# Tuning an antibody Fv against a proteic killer suppression protein

The target was a proteic killer suppression protein from Bacteroidota, possibly a single domain of it, and the binder was an antibody Fv. All structures and outcomes here were predicted computationally, and none has been tested by experiment.

Target sequence: MNIEFENAALEELYTNGATQDHQYKRLPKDIIKRYIKVVNYIKGVRRLEDLFLIKSLHYEKKKGDLNGVDAVWINDQYRLFFYSSPDETGIIVNALLFEISKHYE

Starting design: VH: EVQLVQSGAEVKKPGESLKISCKGSGYSRMFHFFGWVRQMPGKGLEWMGIINPRIPNIRYSPSFQGQVTISADKSITTAYLQWSSLKASDTAMYYCARVKLSYGWSFAYWGQGTLVTVSS VL: DIVMTQTPLSSPVTLGQPASISCRSSQSLHDDDGDSSLSWLQQRPGQPPRLLIYKASIRASGVPDRFSGSGAGTDFTLKISRVEAEDVGVYYCMQSSEGTSTFGGGTKVEIK

Computed backbone of the complex, before any changes:
């Protein structure tokens, strides 16, 4: 899929393994490594539905349409949220990454 | 730094068409969602709609559905708000804002506003 | 349509004293992740709106810590612990559930 980052911090974490952004500068290093691996998995699939084949991701669609928020696991405690959207052919191939969130459930 | 620059003030007559613009700069590859907000003189804020310019995908407030057109250019850096036939009641300040998904779809960044005056 | 009801309409406050603004939604703003898609905006006289609080309680970058948000579900509060002259303006709550937004009617904060 085509990967985009809503903010510089998420891109810096992916490209540099670190960021100075207050939201993510204190992420554990093992979480950052798993985040990078997860982004590479998303990047490597041809379309959104192929994420169901990667069981370690626990891919879930939260909402459809404009609320087309998608979630994957980084680990048991952390989720990566993204917004999926189609290209001109109607195939969902775009992922806008917007948040790494700690899950407290 | 994200900045939103809107087109200049407009003075129009009823029945005329108008297209105003909002151009984003700064971290441009992250500029996916624009919102439009109306503020009538001495009144509060009214949400008009949102666009993901990449698709595009557009959602209007029920109050504005069919009254205005929200669009974006192919470069995804500029959003537009358009009327086919202005009314005197369209006299207002119009703001664009950048929607940030990580902020719960809030309006994280705002343009300076475009004053539209419609009078005969 | 989610209706946002904001009280009071006007809040004249003595300089240095606290202010409290209430916002109520016609339906719950909880998303599937337990977050509330509720934000607070400040509009100073003659200026565009500015984001203060997002997700009900998180301060946006550069917002002084005298501003705090609280609440969940349908009832939300913005507090200013010590009102300063620069805090004069109109404050709006905004919901962003389901990819749409609605504003509260606004609360004017002014120094008396």
């Amino acid at each position: 899929m085509n990967i985009e980052f809503e903010n510089a911090a998420l891109e810096e974490l992916y490209t540099n393994g670190a960021t100075q952004d207050h939201q993510y500068k204190r992420l554990p290093k093992d979480i950052i490594k798993r985040y990078i691996k997860v982004v590479n998995y998303i990047k490597g699939v041809r379309r959104l539905e192929d994420l169901f084949l990667i069981k370690s991701l626990h891919y879930e669609k939260k909402k459809g349409d404009l609320n087309g928020v998608d979630a994957v696991w980084i680990n048991d405690q952390y989720r990566l949220f993204f917004y999926s959207s189609p290209d001109e052919t109607g195939i969902i191939v775009n992922a806008l990454l917007f948040e790494i969130s700690k899950h407290y459930e | 730094e994200v900045q939103l620059v809107q087109s200049g003030a407009e003075v129009k007559k009823p029945g005329e068409s108008l297209k105003i613009s909002c151009k984003g700069s700064g971290y441009s590859r992250m500029f996916h969602f624009f919102g439009w907000v109306r503020q009538m003189p001495g009144k509060g804020l009214e949400w008009m709609g949102i666009i993901n310019p990449r698709i595009p995908n557009i959602r209007y407030s029920p109050s504005f559905q069919g009254q205005v057109t929200i669009s974006a250019d192919k470069s995804i850096t500029t959003a537009y708000l358009q009327w086919s036939s202005l009314k005197a009641s369209d006299t207002a300040m119009y703001y664009c804002a950048r929607v940030k998904l990580s902020y719960g779809w809030s309006f994280a960044y705002w343009g300076q506003g475009t004053l539209v005056t419609v009078s005969s | 349509d989610i209706v946002m009801t904001q009280t009071p309409l006007s809040s004249p406050v003595t300089l240095g004293q606290p202010a409290s603004i209430s916002c109520r939604s016609s339906q719950s703003l909880h998303d599937d992740d337990g977050d509330s898609s509720l934000s607070w905006l400040q509009q100073r006289p003659g200026q565009p709106p500015r984001l203060l609080i997002y997700k009900a309680s998180i301060r946006a970058s550069g917002v002084p810590d005298r501003f705090s948000g609280s609440g969940a579900g349908t009832d939300f509060t913005l507090k200013i612990s010590r009102v300063e002259a620069e805090d004069v303006g109109v404050y709006y709550c905004m919901q962003s559930s389901e990819g749409t937004s609605t504003f509260g009617g606004g609360t004017k904060v002014e120094i008396k």

Residues are numbered sequentially along each chain, rather than by an antibody scheme.

The starting design sat on the target mainly through its heavy chain. In CDR-H3, heavy L101 and S102 made backbone hydrogen bonds to target E6, while heavy L101 and W105 joined F33 of CDR-H1 to cover a hydrophobic patch formed by target L66, Y83 and F98. Heavy H32 hydrogen-bonded to target E4. Salt bridges linked heavy R29 to target E11, heavy R54 to target E4, and light K55 to target E99. This design served as the first running best.

1. The first design combined heavy H32Y, heavy K100V and light S97L. Heavy H32 had bonded to target E4 and rested on L96, heavy K100 had grazed target E6, and light S97 had no lasting contact. Together the swaps were predicted to diminish binding sharply, and they were dropped. No reliable pose emerged. A tyrosine may have been too long to keep the histidine's hydrogen bond, though any of the swaps could have contributed.

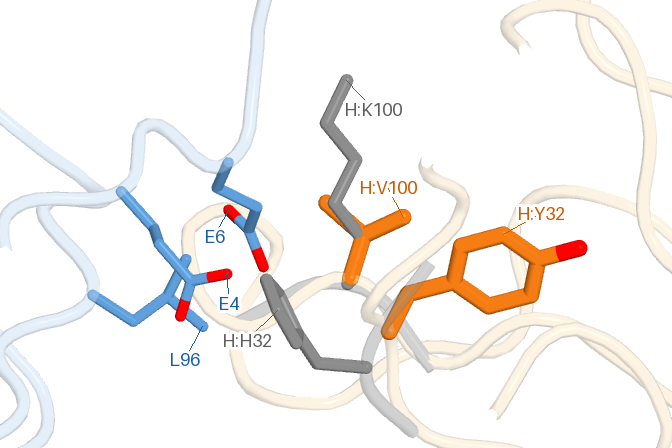
Heavy H32Y and K100V overlaid on the earlier pose near target E4, E6 and L96, with old side chains gray, new ones orange and target residues blue. Only one of the repeated predictions is pictured each time, with dashes for its possible hydrogen bonds; the text goes by what most predictions agree on, which may be fewer bonds.

2. Heavy Y27G, F33H and L101F came next. Y27 had made no steady contact, F33 had leaned on target L66 and Y83, and L101 had lain against target Y83 and F98 while bonding to E6. This set was expected to hurt badly and was not kept. The complex could not be modelled with confidence. A more polar ring at heavy 33 or a bulkier one at heavy 101 could have disturbed the hydrophobic packing, and glycine may have loosened CDR-H1.

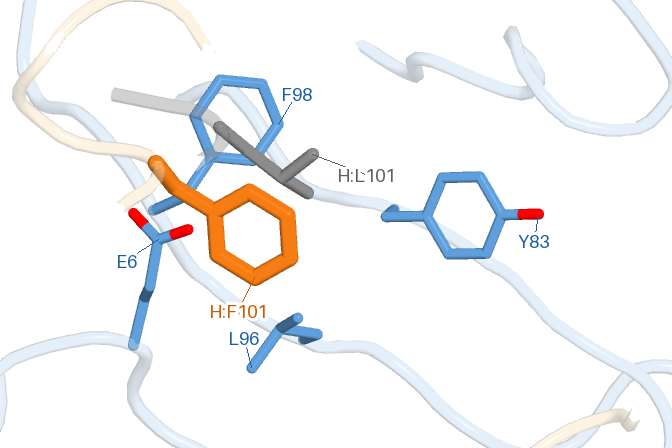
Heavy L101F overlaid on the earlier pose, with target E6, Y83, L96 and F98.

3. Heavy W105F shrank the aromatic side chain that had covered target L66 and Y83. The swap was predicted to be highly damaging, so the running best stood. The antibody no longer had a convincing placement. Phenylalanine is a conservative replacement, but it probably could not span the surface that the larger indole had filled.

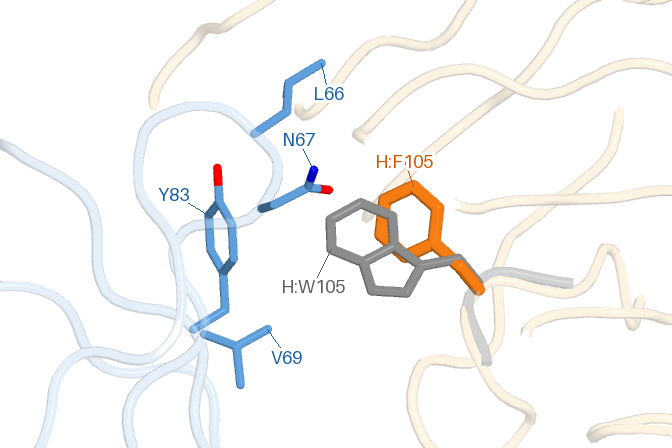
Heavy W105F on the earlier pose, beside target L66, N67, V69 and Y83.

4. Light G99I put a branched side chain on a CDR-L3 residue that had only brushed target L66. A steep loss of binding was predicted, and the glycine stayed. With no dependable pose, the cause remained uncertain. There may have been no room for isoleucine, or the loop may have needed backbone angles that glycine adopts more easily.

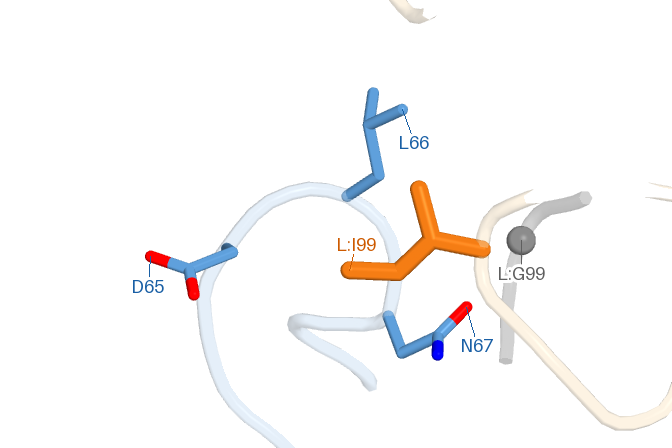
Light G99I on the earlier pose, near target D65, L66 and N67.

5. Heavy W105K replaced the tryptophan lying over target L66 and Y83 with a flexible, charged residue. It was expected to hurt severely and was set aside. No trustworthy complex resulted. As with phenylalanine, losing the broad ring was a likely cause, perhaps compounded by placing a charge against a nonpolar surface.

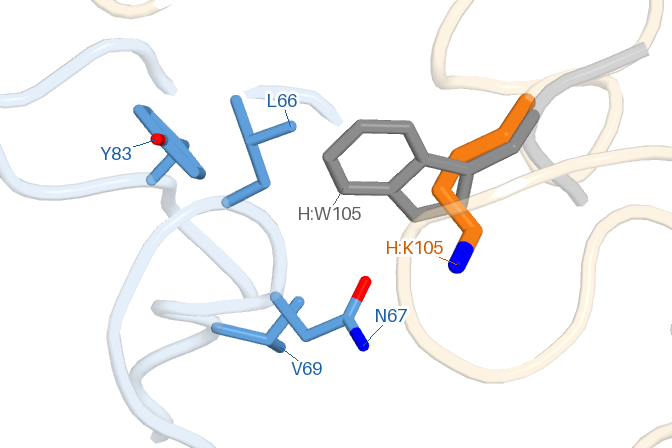
Heavy W105K superimposed on the earlier pose, with target L66, N67, V69 and Y83.

6. Light E98D shortened an acidic side chain that had been in marginal contact with target K63. The swap was predicted to be tolerated, with binding about the same, and the running best did not change. The aspartate settled against target G64 and D65, while heavy M30 lost its contact with target F5. The gain and loss may have offset each other, or neither may have mattered much.

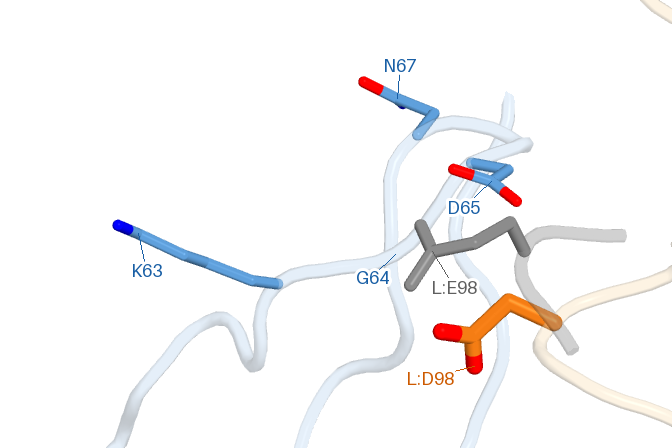
Light E98D beside target K63, G64, D65 and N67.

7. This design joined heavy Y27H and W105M with light K55N. Heavy Y27 had no regular partner, heavy W105 had covered target L66 and Y83, and light K55 had paired with target E99. The combination was predicted to diminish binding greatly and was discarded. Its pose was unresolved. Methionine lacks the indole's flat face and asparagine cannot form a salt bridge, so either loss could have played a part.

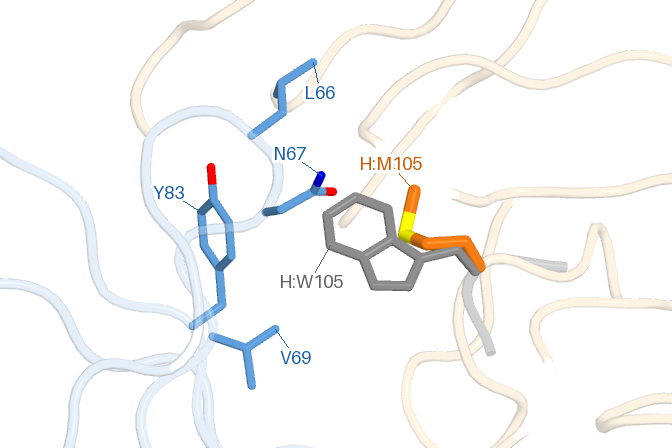
Heavy W105M on the earlier pose, facing target L66, N67, V69 and Y83.

8. Heavy M30T, heavy R54N and light E98Q were tried together. Heavy M30 had stretched along target F5, E6 and N7, heavy R54 had formed a salt bridge with target E4, and light E98 had skimmed target K63. The result was predicted to be very damaging, leaving the running best in place. No clear binding mode was found. Reduced packing and altered charges were both plausible causes, but their effects could not be separated.

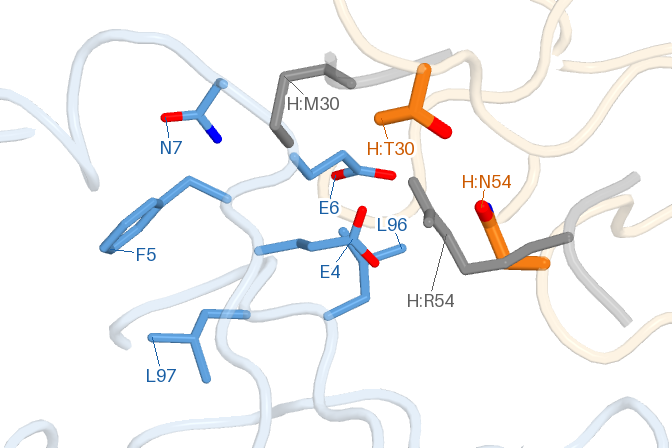
Heavy M30T and R54N overlaid on the earlier pose, near target E4, F5, E6 and N7.

9. Heavy L101F was then made alone, changing the leucine that had bonded to target E6 through the backbone and nestled against Y83 and F98. It was expected to hurt greatly, and leucine was retained. The model gave no firm pose. This swap was thus sufficient for a loss like that of design 2, probably because a rigid ring fitted poorly in the leucine's space.

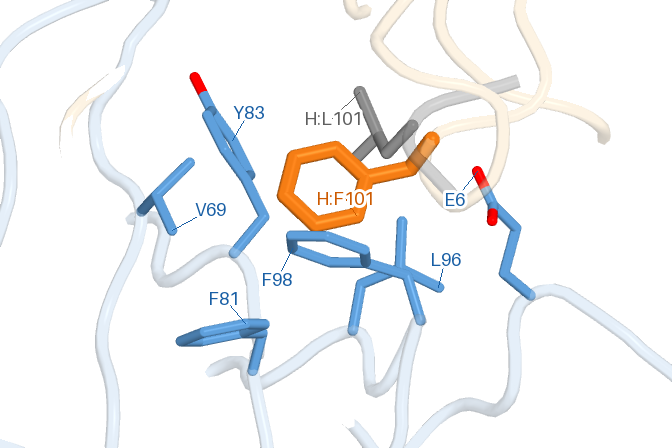
Heavy L101F on the earlier pose, among target E6, V69, F81, Y83, L96 and F98.

10. Heavy F33Y and L101I were combined with light D33G. Heavy F33 had touched target L66 and Y83, heavy L101 had engaged target E6, Y83 and F98, and light D33 had rested on target F81. Predicted binding fell steeply, and none of the swaps was carried forward. The placement was too uncertain to assign contacts. An added hydroxyl, a shifted branch point or a more flexible light loop might each have spoiled the fit.

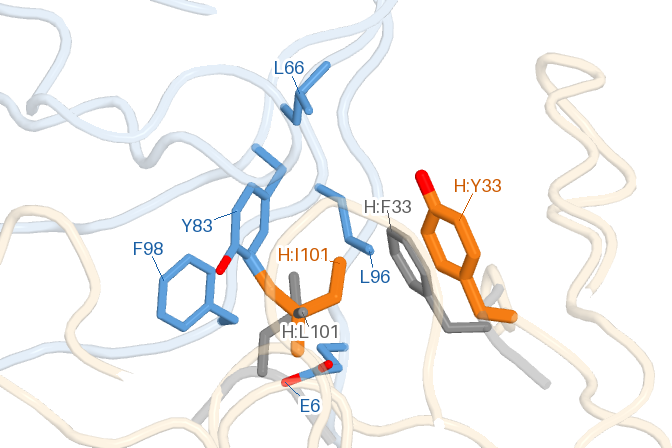
Heavy L101I and F33Y with target E6, L66, Y83, L96 and F98.

11. Heavy L101Y placed a phenol where leucine had met target Y83 and F98 and bonded to E6. The swap was predicted to be strongly damaging and was rejected. It yielded no credible pose. Taken with the phenylalanine result, this suggested that the site suited leucine's size and shape, even though aromatic target residues lined it.

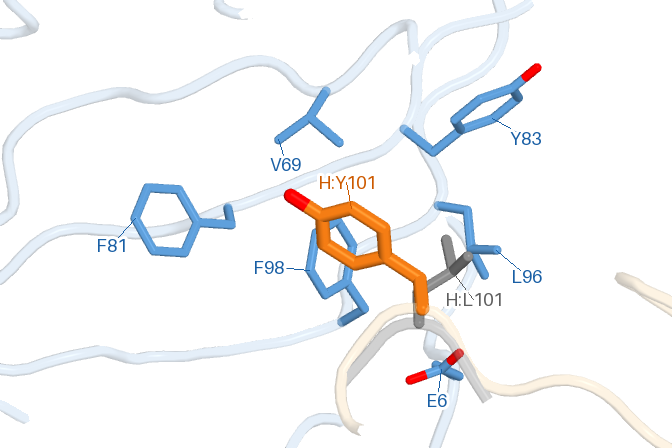
Heavy L101Y superimposed on the earlier pose, among target E6, V69, F81, Y83, L96 and F98.

12. Another design carried heavy M30Y, V99Y and L101V. M30 had lain along target F5, E6 and N7, V99 had just reached target E6, and L101 had contacted target E6, Y83 and F98. These swaps were expected to hurt substantially, so the running best held. The binding geometry stayed undetermined. Valine may have been too short to replace leucine, and the tyrosines may have crowded their loops.

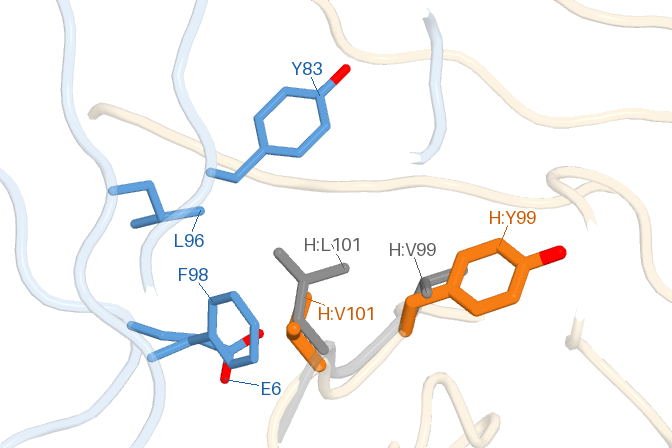
Heavy L101V and V99Y on the earlier pose, near target E6, Y83, L96 and F98.

13. Heavy R54N and S102M were paired with light D32S. Heavy R54 had bridged to target E4, and light D32 had grazed target K62 and K63. Heavy S102 had held target E6 through backbone and side-chain hydrogen bonds while touching F98. The set was predicted to diminish binding drastically and was not adopted. No reliable complex was obtained. Loss of the serine hydroxyl was a reasonable suspect, although that swap was not isolated.

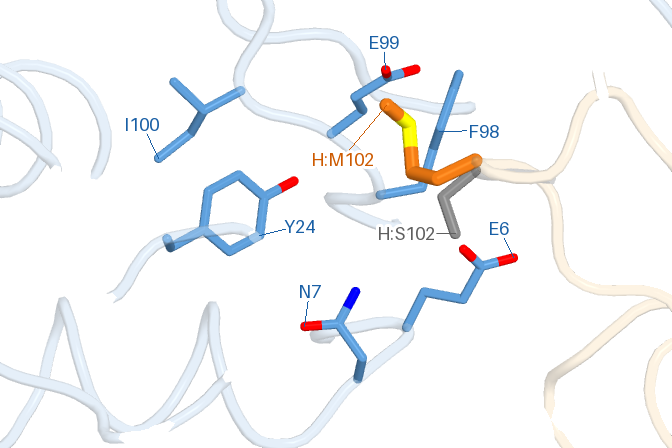
Heavy S102M overlaid on the earlier pose, near target E6, N7, F98 and E99.

14. Light D33S exchanged the CDR-L1 aspartate resting on target F81 for a smaller, neutral residue. The swap was predicted to boost binding, and this design became the running best. Serine still lay against target F81, and heavy M30 lost its contact with target E6, so the contacts did not explain the gain. Perhaps an uncharged side chain was less costly to shield from water beside an aromatic ring. Glycine had also removed this charge in design 10, but the accompanying swaps could have masked any benefit.

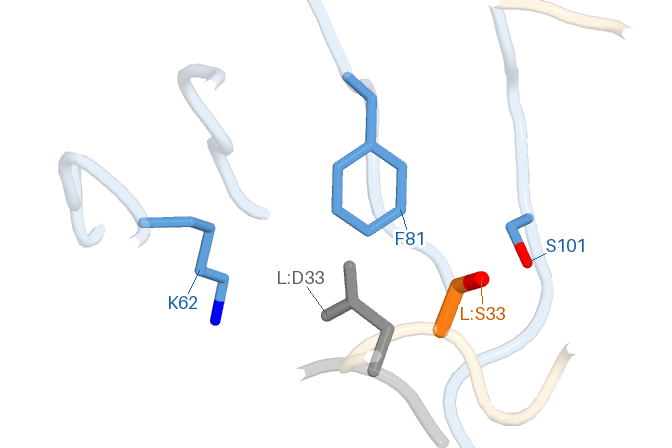
Light D33S with target K62, F81 and S101.

15. With light D33S in place, heavy R54N, I55D and P56I were made in CDR-H2. R54 had paired with target E4, I55 had leaned on target S85 and P86, and P56 had no steady contact. The combination was predicted to be advantageous and became the running best. Heavy D55 hydrogen-bonded to target Y83 and stayed against P86, heavy N54 only brushed target S85 and P86, and heavy I56 found no lasting partner. The new hydrogen bond or a reshaped loop may have outweighed the lost salt bridge, but no single swap could be credited.

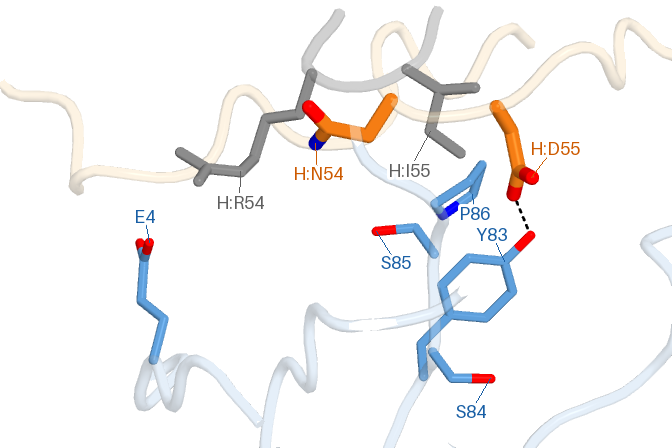
Heavy I55D and R54N beside target E4, Y83, S85 and P86.

The best design overall was design 15, which carried light D33S and heavy R54N, I55D and P56I and was predicted to bind better than the start.

Final design: VH: EVQLVQSGAEVKKPGESLKISCKGSGYSRMFHFFGWVRQMPGKGLEWMGIINPNDINIRYSPSFQGQVTISADKSITTAYLQWSSLKASDTAMYYCARVKLSYGWSFAYWGQGTLVTVSS VL: DIVMTQTPLSSPVTLGQPASISCRSSQSLHDDSGDSSLSWLQQRPGQPPRLLIYKASIRASGVPDRFSGSGAGTDFTLKISRVEAEDVGVYYCMQSSEGTSTFGGGTKVEIK

Its interface was modelled with moderate confidence. Heavy H32, F33, L101, S102 and W105 kept their original partners. Heavy S28 now hydrogen-bonded to target E4 and heavy N57 to target N67, while heavy M30 lay against target E4 and N94.

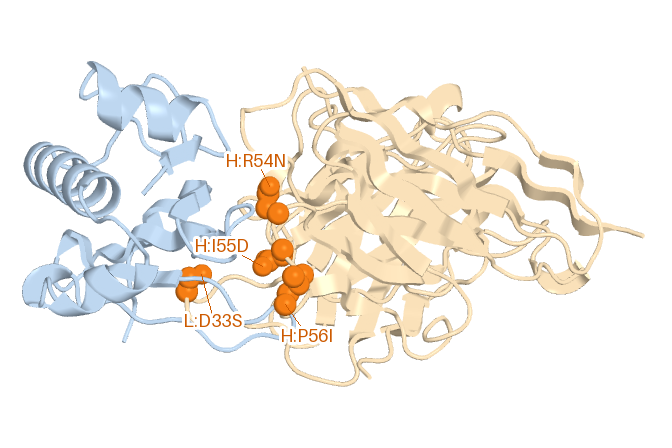
The whole final complex, with the target pale blue, the binder pale orange and side chains that differ from the start as orange spheres.

For this target, the predictions favored a closely fitted hydrophobic core over target L66, Y83 and F98. The clearest preferences were tryptophan at heavy 105 and leucine at heavy 101, with phenylalanine at heavy 33 supported only by its contacts and by combined swaps. Around that core, the favored designs kept polar partners for the target's glutamates: histidine at heavy 32 for E4, serine at heavy 102 for E6, and lysine at light 55 for E99. The predictions also favored neutral serine at light 33 and a CDR-H2 offering an aspartate to target Y83. Light D35 sat near the like-charged target E99, a possible repulsion left untested. The changes most clearly disfavored were a smaller or charged residue at heavy 105, an aromatic ring at heavy 101, and a bulky side chain in place of light G99.